The target is the flavodoxin-like domain of the bifunctional cytochrome P450/NADPH--P450 reductase ALT2 from Alternaria alternata.

Target sequence: LAIVHASNSGTSEALAGLLASNAVDRGLGVKSISVANDIVEKLPRDVPVVIITASYNGEPSRNAADFVSWLKSTKQHELEGVRYAVFGCGHRDWASSLFAVPKLIDSLLSTNGAEQIAQMGTSDTGGSTDIYSDFEDWTTKFL

Starting minibinder: SELERRLEEIIRDFPEMTGADVALALRLASNLAEEGYSNEEVLRHVRQFFGVLRRQKRRAQAANQ

Predicted structure:
Amino acid sequence: LAIVHASNSGTSEALAGLLASNAVDRGLGVKSISVANDIVEKLPRDVPVVIITASYNGEPSRNAADFVSWLKSTKQHELEGVRYAVFGCGHRDWASSLFAVPKLIDSLLSTNGAEQIAQMGTSDTGGSTDIYSDFEDWTTKFL
Amino acid sequence: SELERRLEEIIRDFPEMTGADVALALRLASNLAEEGYSNEEVLRHVRQFFGVLRRQKRRAQAANQ
Repeated sequence: LAIVHASNSGTSEALAGLLASNAVDRGLGVKSISVANDIVEKLPRDVPVVIITASYNGEPSRNAADFVSWLKSTKQHELEGVRYAVFGCGHRDWASSLFAVPKLIDSLLSTNGAEQIAQMGTSDTGGSTDIYSDFEDWTTKFL
Repeated sequence: SELERRLEEIIRDFPEMTGADVALALRLASNLAEEGYSNEEVLRHVRQFFGVLRRQKRRAQAANQ
């Protein structure tokens, strides 16, 4: 299992920690936990990849911008062999562009040959929403 | 500081957390504070994070029966 995270607030890193802890508890190997911009052109094909991101007024977090740009430049079939799932956090201040970035990442991955292993998960960060519980519930779909 | 004192109270309420769990929670708190979240929002995030970890730990113990 490879875990990729990006957010301005650090919430995606915390969610990555929850997934890693759960995977270890279930006897699964965690190959890597990476910031999205550090894994440009390096998506593994030997383990599933879980990508945890957020949108900020329709834009990626600062530490996912290069990753998103790279995905936009990939060619048809270039990502064959990649198995993935995407989880998206909405930002409480940008309802009109909620989940734009996770939706884009999910679409670019599937369009360029990657295989979705679970439907994209989302958590609306409005008010006091427990994104940590929402994420944990979503991970049960593929653990 | 007041945030630090309240974080220490939360950590004390979750004694089953490892040093690594606590370190991650403190990084989360620090990042949220830097992004302008109120102390109440920061504390809520840390409690929710620990709450899920607690549930994971209890489920793992049950599965080892």

All structures here are model-generated, and all binding effects are predicted from them rather than measured.

Carrying E41D and Q48Y, the binder is predicted to bind about as well as its parent, the starting design. On binder helix 3, the shorter D41 loses the salt bridge to target R92. Y48 does what the glutamine does, hydrogen bonding to the backbone of target S128 and resting against D130 and Y132. The bridge looks dispensable, and neither mutation is kept.

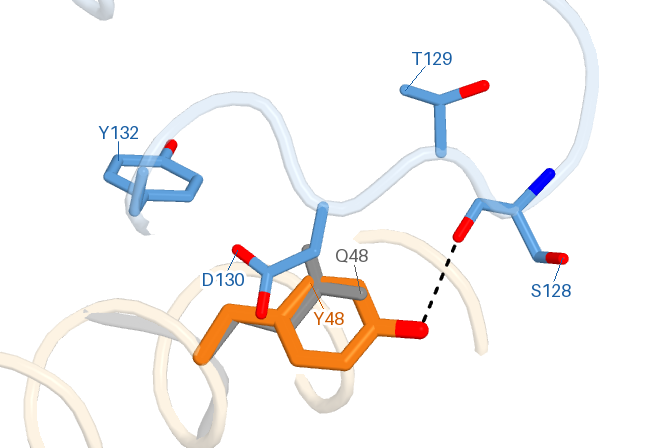
Q48Y beside target S128, D130 and Y132, with the old side chain gray, the new one orange and target residues blue. Only one of the repeated predictions is pictured each time, with dashes for its possible hydrogen bonds; the discussion ignores those that don't recur across predictions.

In the model, L24N with Q56Y seems to hurt binding. On binder helix 2, the polar N24 gives up leucine's contact with target E13 and A14. On helix 3, Y56 still lies against the target but lacks glutamine's hydrogen bonds to S21, E136 and the L18 backbone. Either loss could be responsible, and the parent stays.

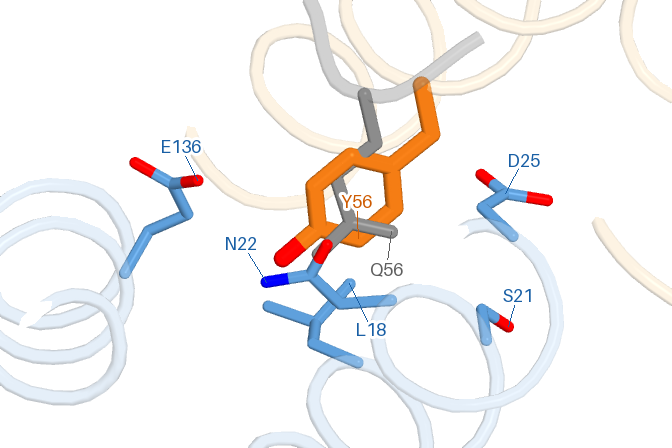
Q56Y among target L18, S21, N22 and E136.

Together, N31R, V42I and Q48A appear to have little effect on predicted binding. Binder R31 gains a salt bridge to target E13 and hydrogen bonds to the S7 and N8 backbone. The small A48 keeps target Y132 but lets go of S128 and D130, while position 42 stays off the interface. Gains and losses may cancel, and the variant is set aside.

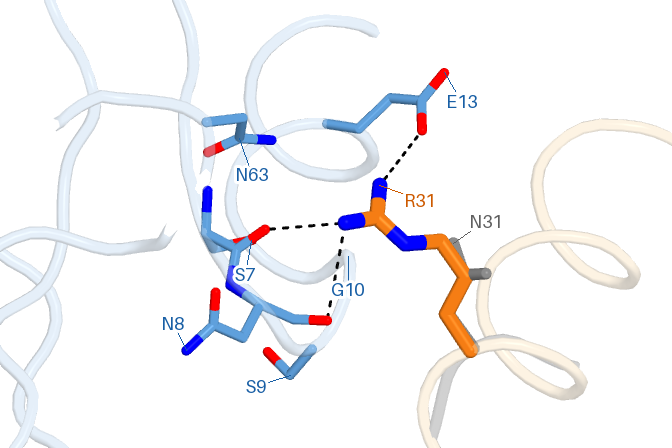
N31R near target S7, N8, S9, G10 and E13.

Binding under L24M, A25G and K57V is predicted to improve, and this variant becomes the parent. Binder M24 meets target G17 instead of E13 and A14, and a flexible methionine may suit the flat spot that glycine leaves on a helix. Binder positions 25 and 57 have no stable target contact before or after, but their share of the gain cannot be separated out.

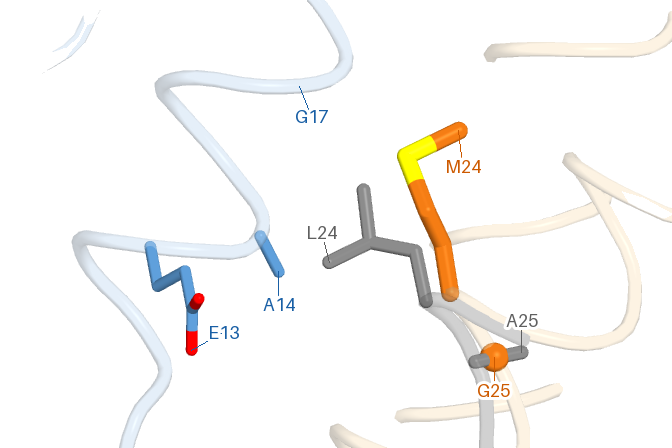
L24M and A25G with target E13, A14 and G17.

The binder is next modified through M17L, L43D and F49L, and its computed affinity holds steady. Binder L49 covers the same target patch as phenylalanine, formed by A14, L18 and Y132, which suggests that a nonpolar side chain suffices without a ring. Binder positions 17 and 43 do not engage the target, and the parent is retained.

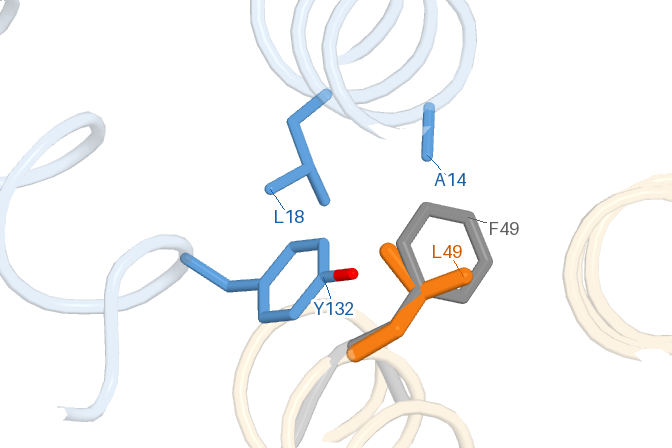
F49L against target A14, L18 and Y132.

With D21Q and G25A, the binder is expected to bind much like the parent, which stays. Neither helix 2 position holds a contact with the target. Since alanine returns at 25 without evident cost, the glycine is probably not essential to the earlier gain.

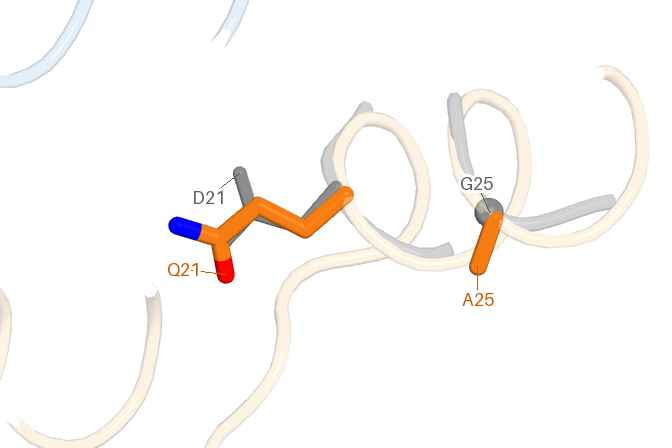
D21Q and G25A, with no target residue near enough to draw.

Modelled together, R27N, L28Y and Q48H seem to hurt binding badly and are dropped. The variant cannot be placed reliably on the target, so only the parent's contacts offer clues. There, binder R27 forms a salt bridge with target E13, and binder L28 nestles against target T11, A14 and Y132. Asparagine removes the charge and tyrosine may crowd the site, while H48 may disturb the bond to the target S128 backbone.

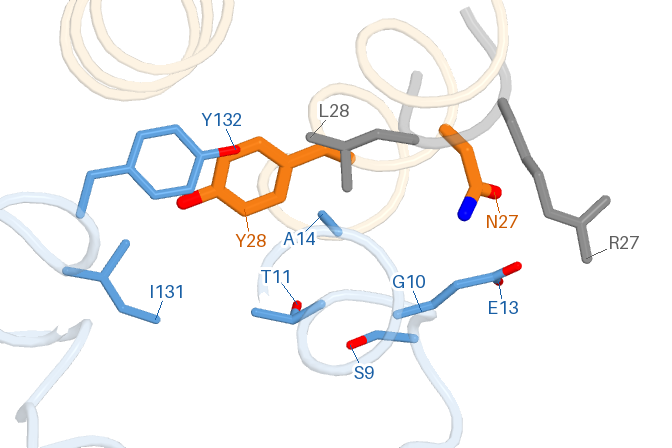
L28Y and R27N near target T11, E13, A14 and Y132.

R27K, H45M and L53M appear to impair predicted binding severely, and the parent stands. Again the binding geometry is uncertain. Lysine keeps the charge at binder position 27 but has less reach toward target E13. M45 cannot reproduce histidine's hydrogen bond to target Y132, and M53 replaces a leucine that touches target L18. Any of these could contribute.

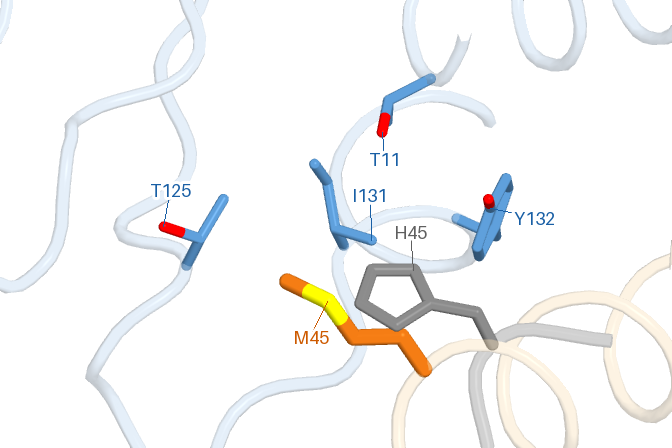
H45M with target T11, T125, I131 and Y132.

Predicted binding under R27H, R44L and H45V is greatly impaired, with no dependable placement of the binder. In the parent, these positions supply the salt bridge to target E13 and hydrogen bonds to the G127 and T129 backbone and to Y132. Removing so much polar anchoring from both helices plausibly explains the result. None is carried forward.

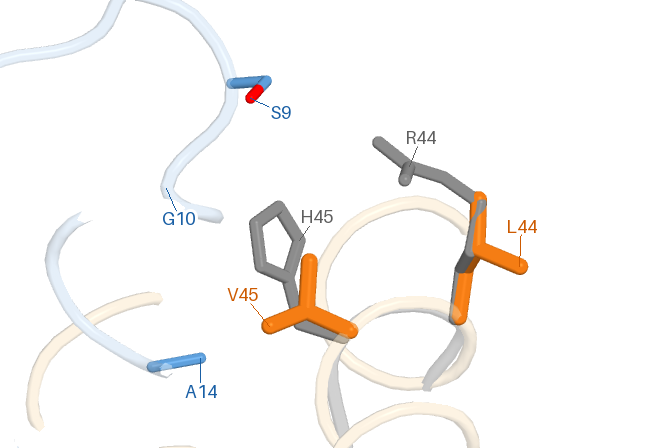
H45V and R44L near target S9, G10 and A14, with the parent superimposed on the variant's pose.

When the binder is modified through E9A, L43D and F49L, its expected affinity stays level. Binder L49 again takes over phenylalanine's contacts with target A14, L18 and Y132, while binder positions 9 and 43 remain outside the interface. This supports leucine as a substitute at 49, though the parent is unchanged.

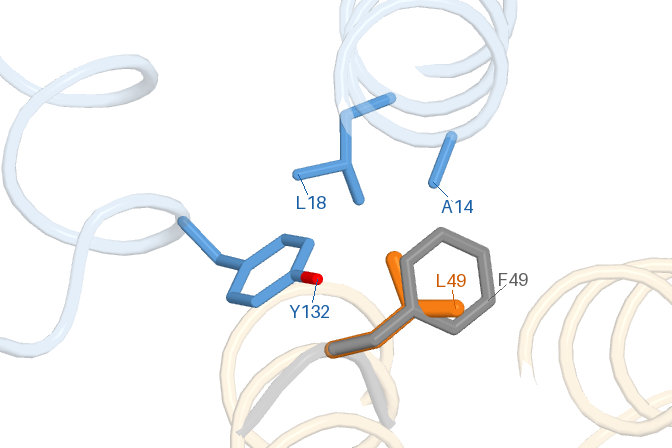
F49L beside target A14, L18 and Y132.

Carrying T18S, S38T and Q56R, the variant is predicted to bind slightly more strongly, and it becomes the parent. Binder R56 retains hydrogen bonds to target S21 and the L18 backbone, loses one to the N22 backbone, and now forms a salt bridge with E136. That pairing may help, although binder R59 gives up its own bridge to the same glutamate. The two loop mutations make no lasting target contact but could contribute indirectly.

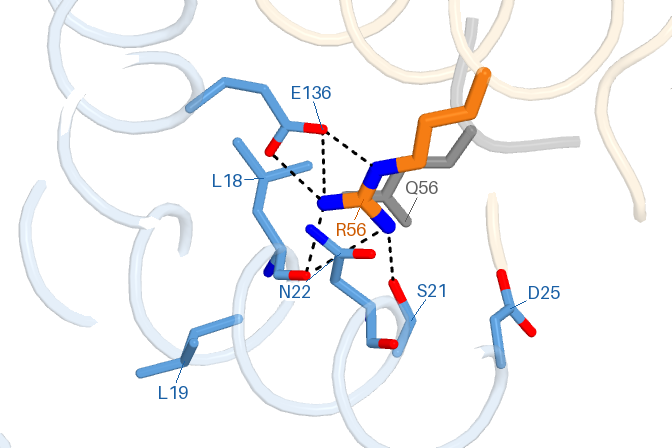
Q56R among target L18, S21, N22 and E136.

In the prediction, R44E with F49Y seems to hurt binding sharply, and both are discarded. Binder E44 trades contacts with target S128 and T129 for a salt bridge to R92, so an attractive new charge pair is no guarantee of a gain. Y49 still sits on target A14, L18 and Y132, where its hydroxyl may be costly to bury. Contacts along helix 2 also shift, with binder M24 leaving target G17 and binder L28 leaving target T11.

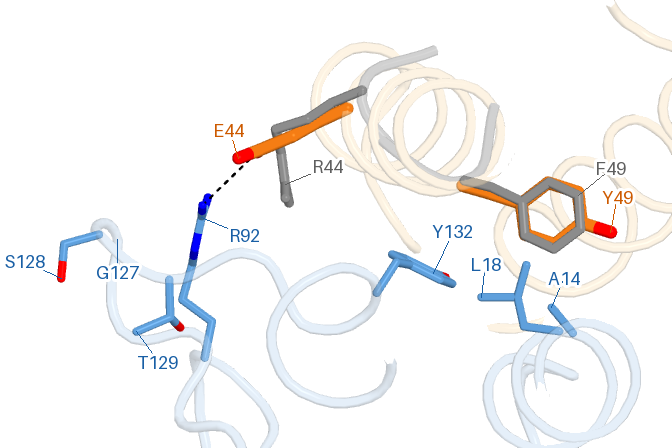
F49Y and R44E with target A14, L18, R92, S128, T129 and Y132.

N31R and Q48A appear to leave computed binding unchanged, and are not adopted. Binder R31 turns a hydrogen bond with target E13 into a salt bridge, but A48 loses target S128 and D130. Binder R44 also releases that target loop. As before, a gain on one helix may offset a loss on the other.

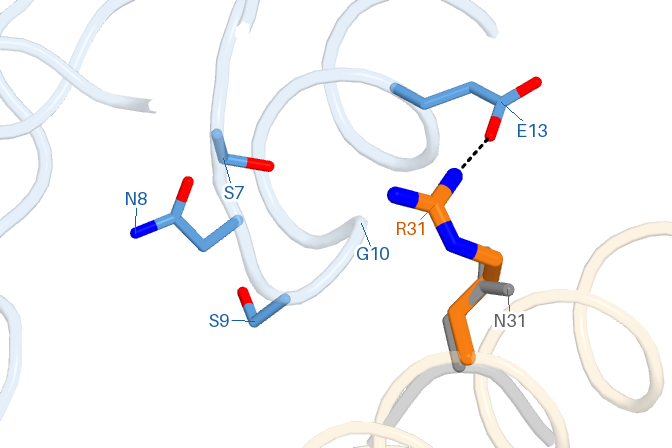
N31R beside target S9, G10 and E13.

Binding under F49L and R56Q is predicted to be preserved, so the parent remains. Binder L49 keeps the nonpolar contacts, and Q56 hydrogen bonds to target E136 in place of the salt bridge. Glutamine and arginine both seem to serve here, which cautions against crediting the earlier slight gain to arginine alone.

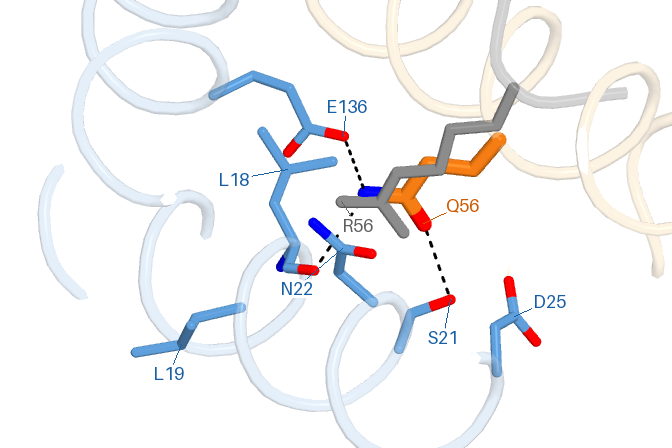
R56Q among target L18, S21, N22 and E136.

With R27H and R55N, the variant is expected to be a weaker binder than the parent and is not kept. Binder H27 offers target E13 only a hydrogen bond instead of a salt bridge, and binder N31 loses its bond to that glutamate. Binder R55 only grazes target S133, E136 and D137, and N55 makes no stable contact, so position 27 is the likelier cause.

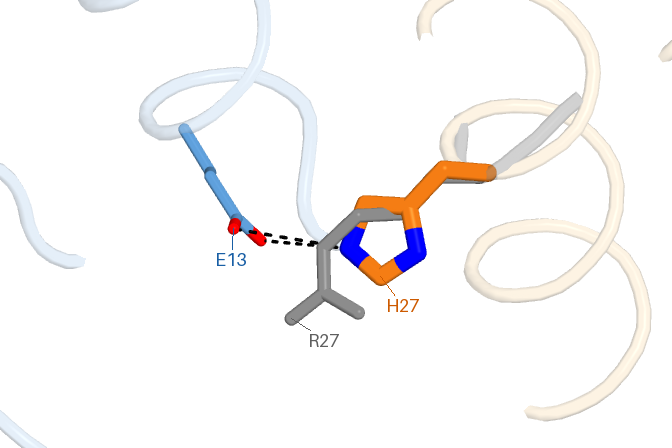
R27H facing target E13.

As modelled, Y37S, R44Y and R55H seem to hurt binding greatly, leaving no trustworthy bound arrangement. In the parent, binder Y37 leans on target S9 and binder R44 holds the target loop at S128 and T129. Serine may be too small for the first role and tyrosine poorly shaped for the second, while position 55 has little contact to lose. The parent stays.

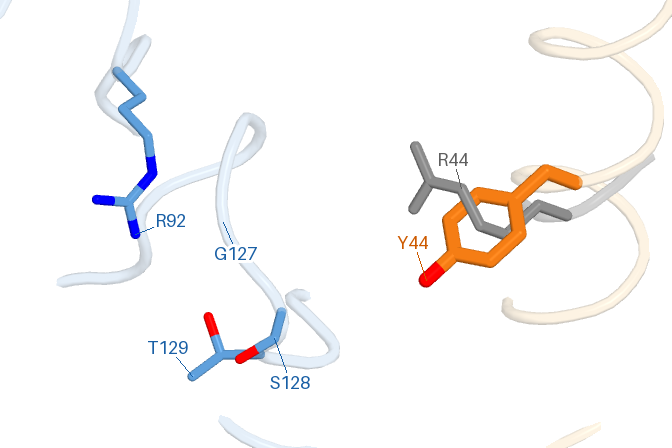
R44Y near target R92, G127, S128 and T129.

H45P and V52F appear to impair predicted binding heavily and are rejected. The binder's placement is unresolved, but both mutations threaten the fit around target Y132. Proline removes histidine's hydrogen bond to it and probably distorts helix 3. Phenylalanine may be too bulky for valine's place among target L18, Y132, S133 and E136.

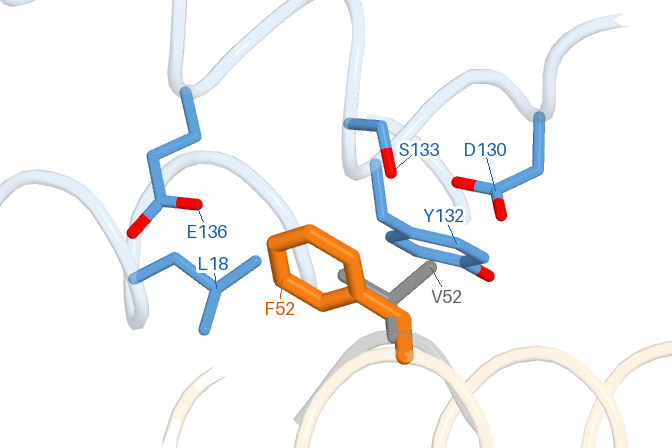
V52F near target L18, Y132, S133 and E136, with the parent superimposed on the variant's pose.

Computed binding under R27H, N31R and Q48R is slightly impaired, and the parent is retained. Binder H27 again loses the salt bridge to target E13, but R31 supplies another, which may soften the loss. Binder R48 stays against target D130 and Y132, moving its backbone hydrogen bond from S128 to T129, while binder R44 loses hold of that loop.

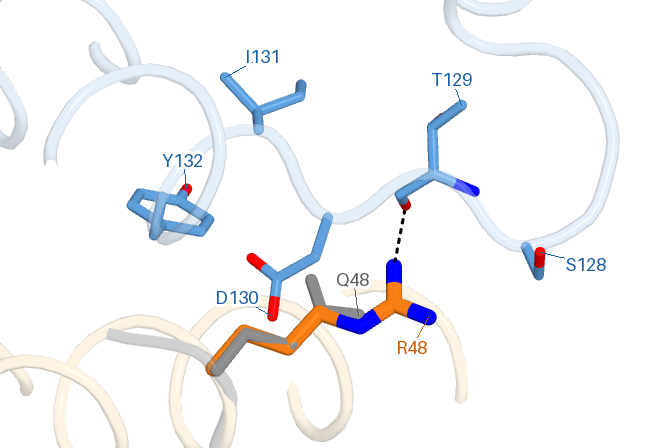
Q48R with target S128, T129, D130 and Y132.

The binder is modified through D21Q and V42I, and its predicted affinity rises slightly, so both are kept. Neither position 21 on helix 2 nor 42 on helix 3 consistently touches the target, before or after. The contacts do not explain this gain.

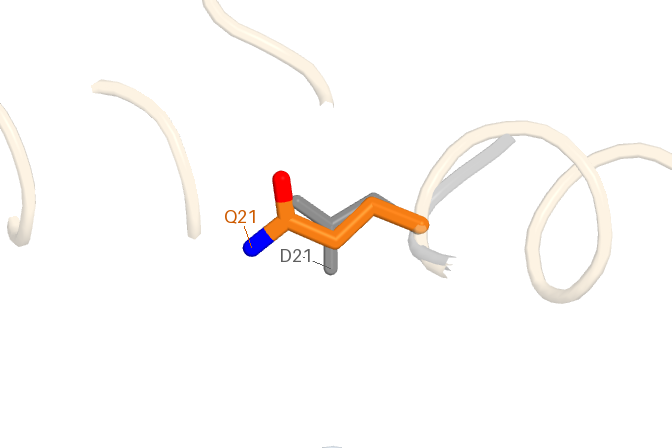
D21Q, with no target residue near enough to draw.

This last variant is the best overall and is predicted to bind far better than the starting design, with a confidently modelled interface. It carries T18S, D21Q, L24M, A25G, S38T, V42I, Q56R and K57V.

Final sequence: SELERRLEEIIRDFPEMSGAQVAMGLRLASNLAEEGYTNEEILRHVRQFFGVLRRRVRRAQAANQ

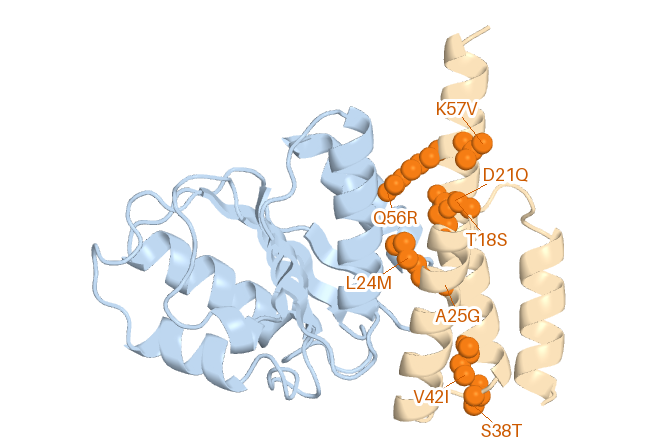
The final complex, with the target pale blue, the binder pale orange and side chains that differ from the start as orange spheres.

The predictions favor a binder that covers target A14, L18 and Y132 with nonpolar side chains at binder positions 28, 49, 52 and 53. Phenylalanine or leucine serves at 49, and methionine at 24 extends the contact to target G17.

Around this center they favor polar anchors: arginine at binder position 27 for target E13, histidine at 45 for target Y132, and arginine or glutamine at 56 for target S21, E136 and the L18 backbone. Arginine also seems preferred at 44, although its loop contacts can lapse without evident cost. Binder E35 pairs with target R62 but is untested, while binder positions 31, 41 and 48 tolerate some change.

The predictions disfavor variants that replace binder R27, R44 or H45, put tyrosine at 28, 49 or 56, or introduce asparagine at 24 or phenylalanine at 52. Because every variant combines mutations, each of these single-position preferences is an inference.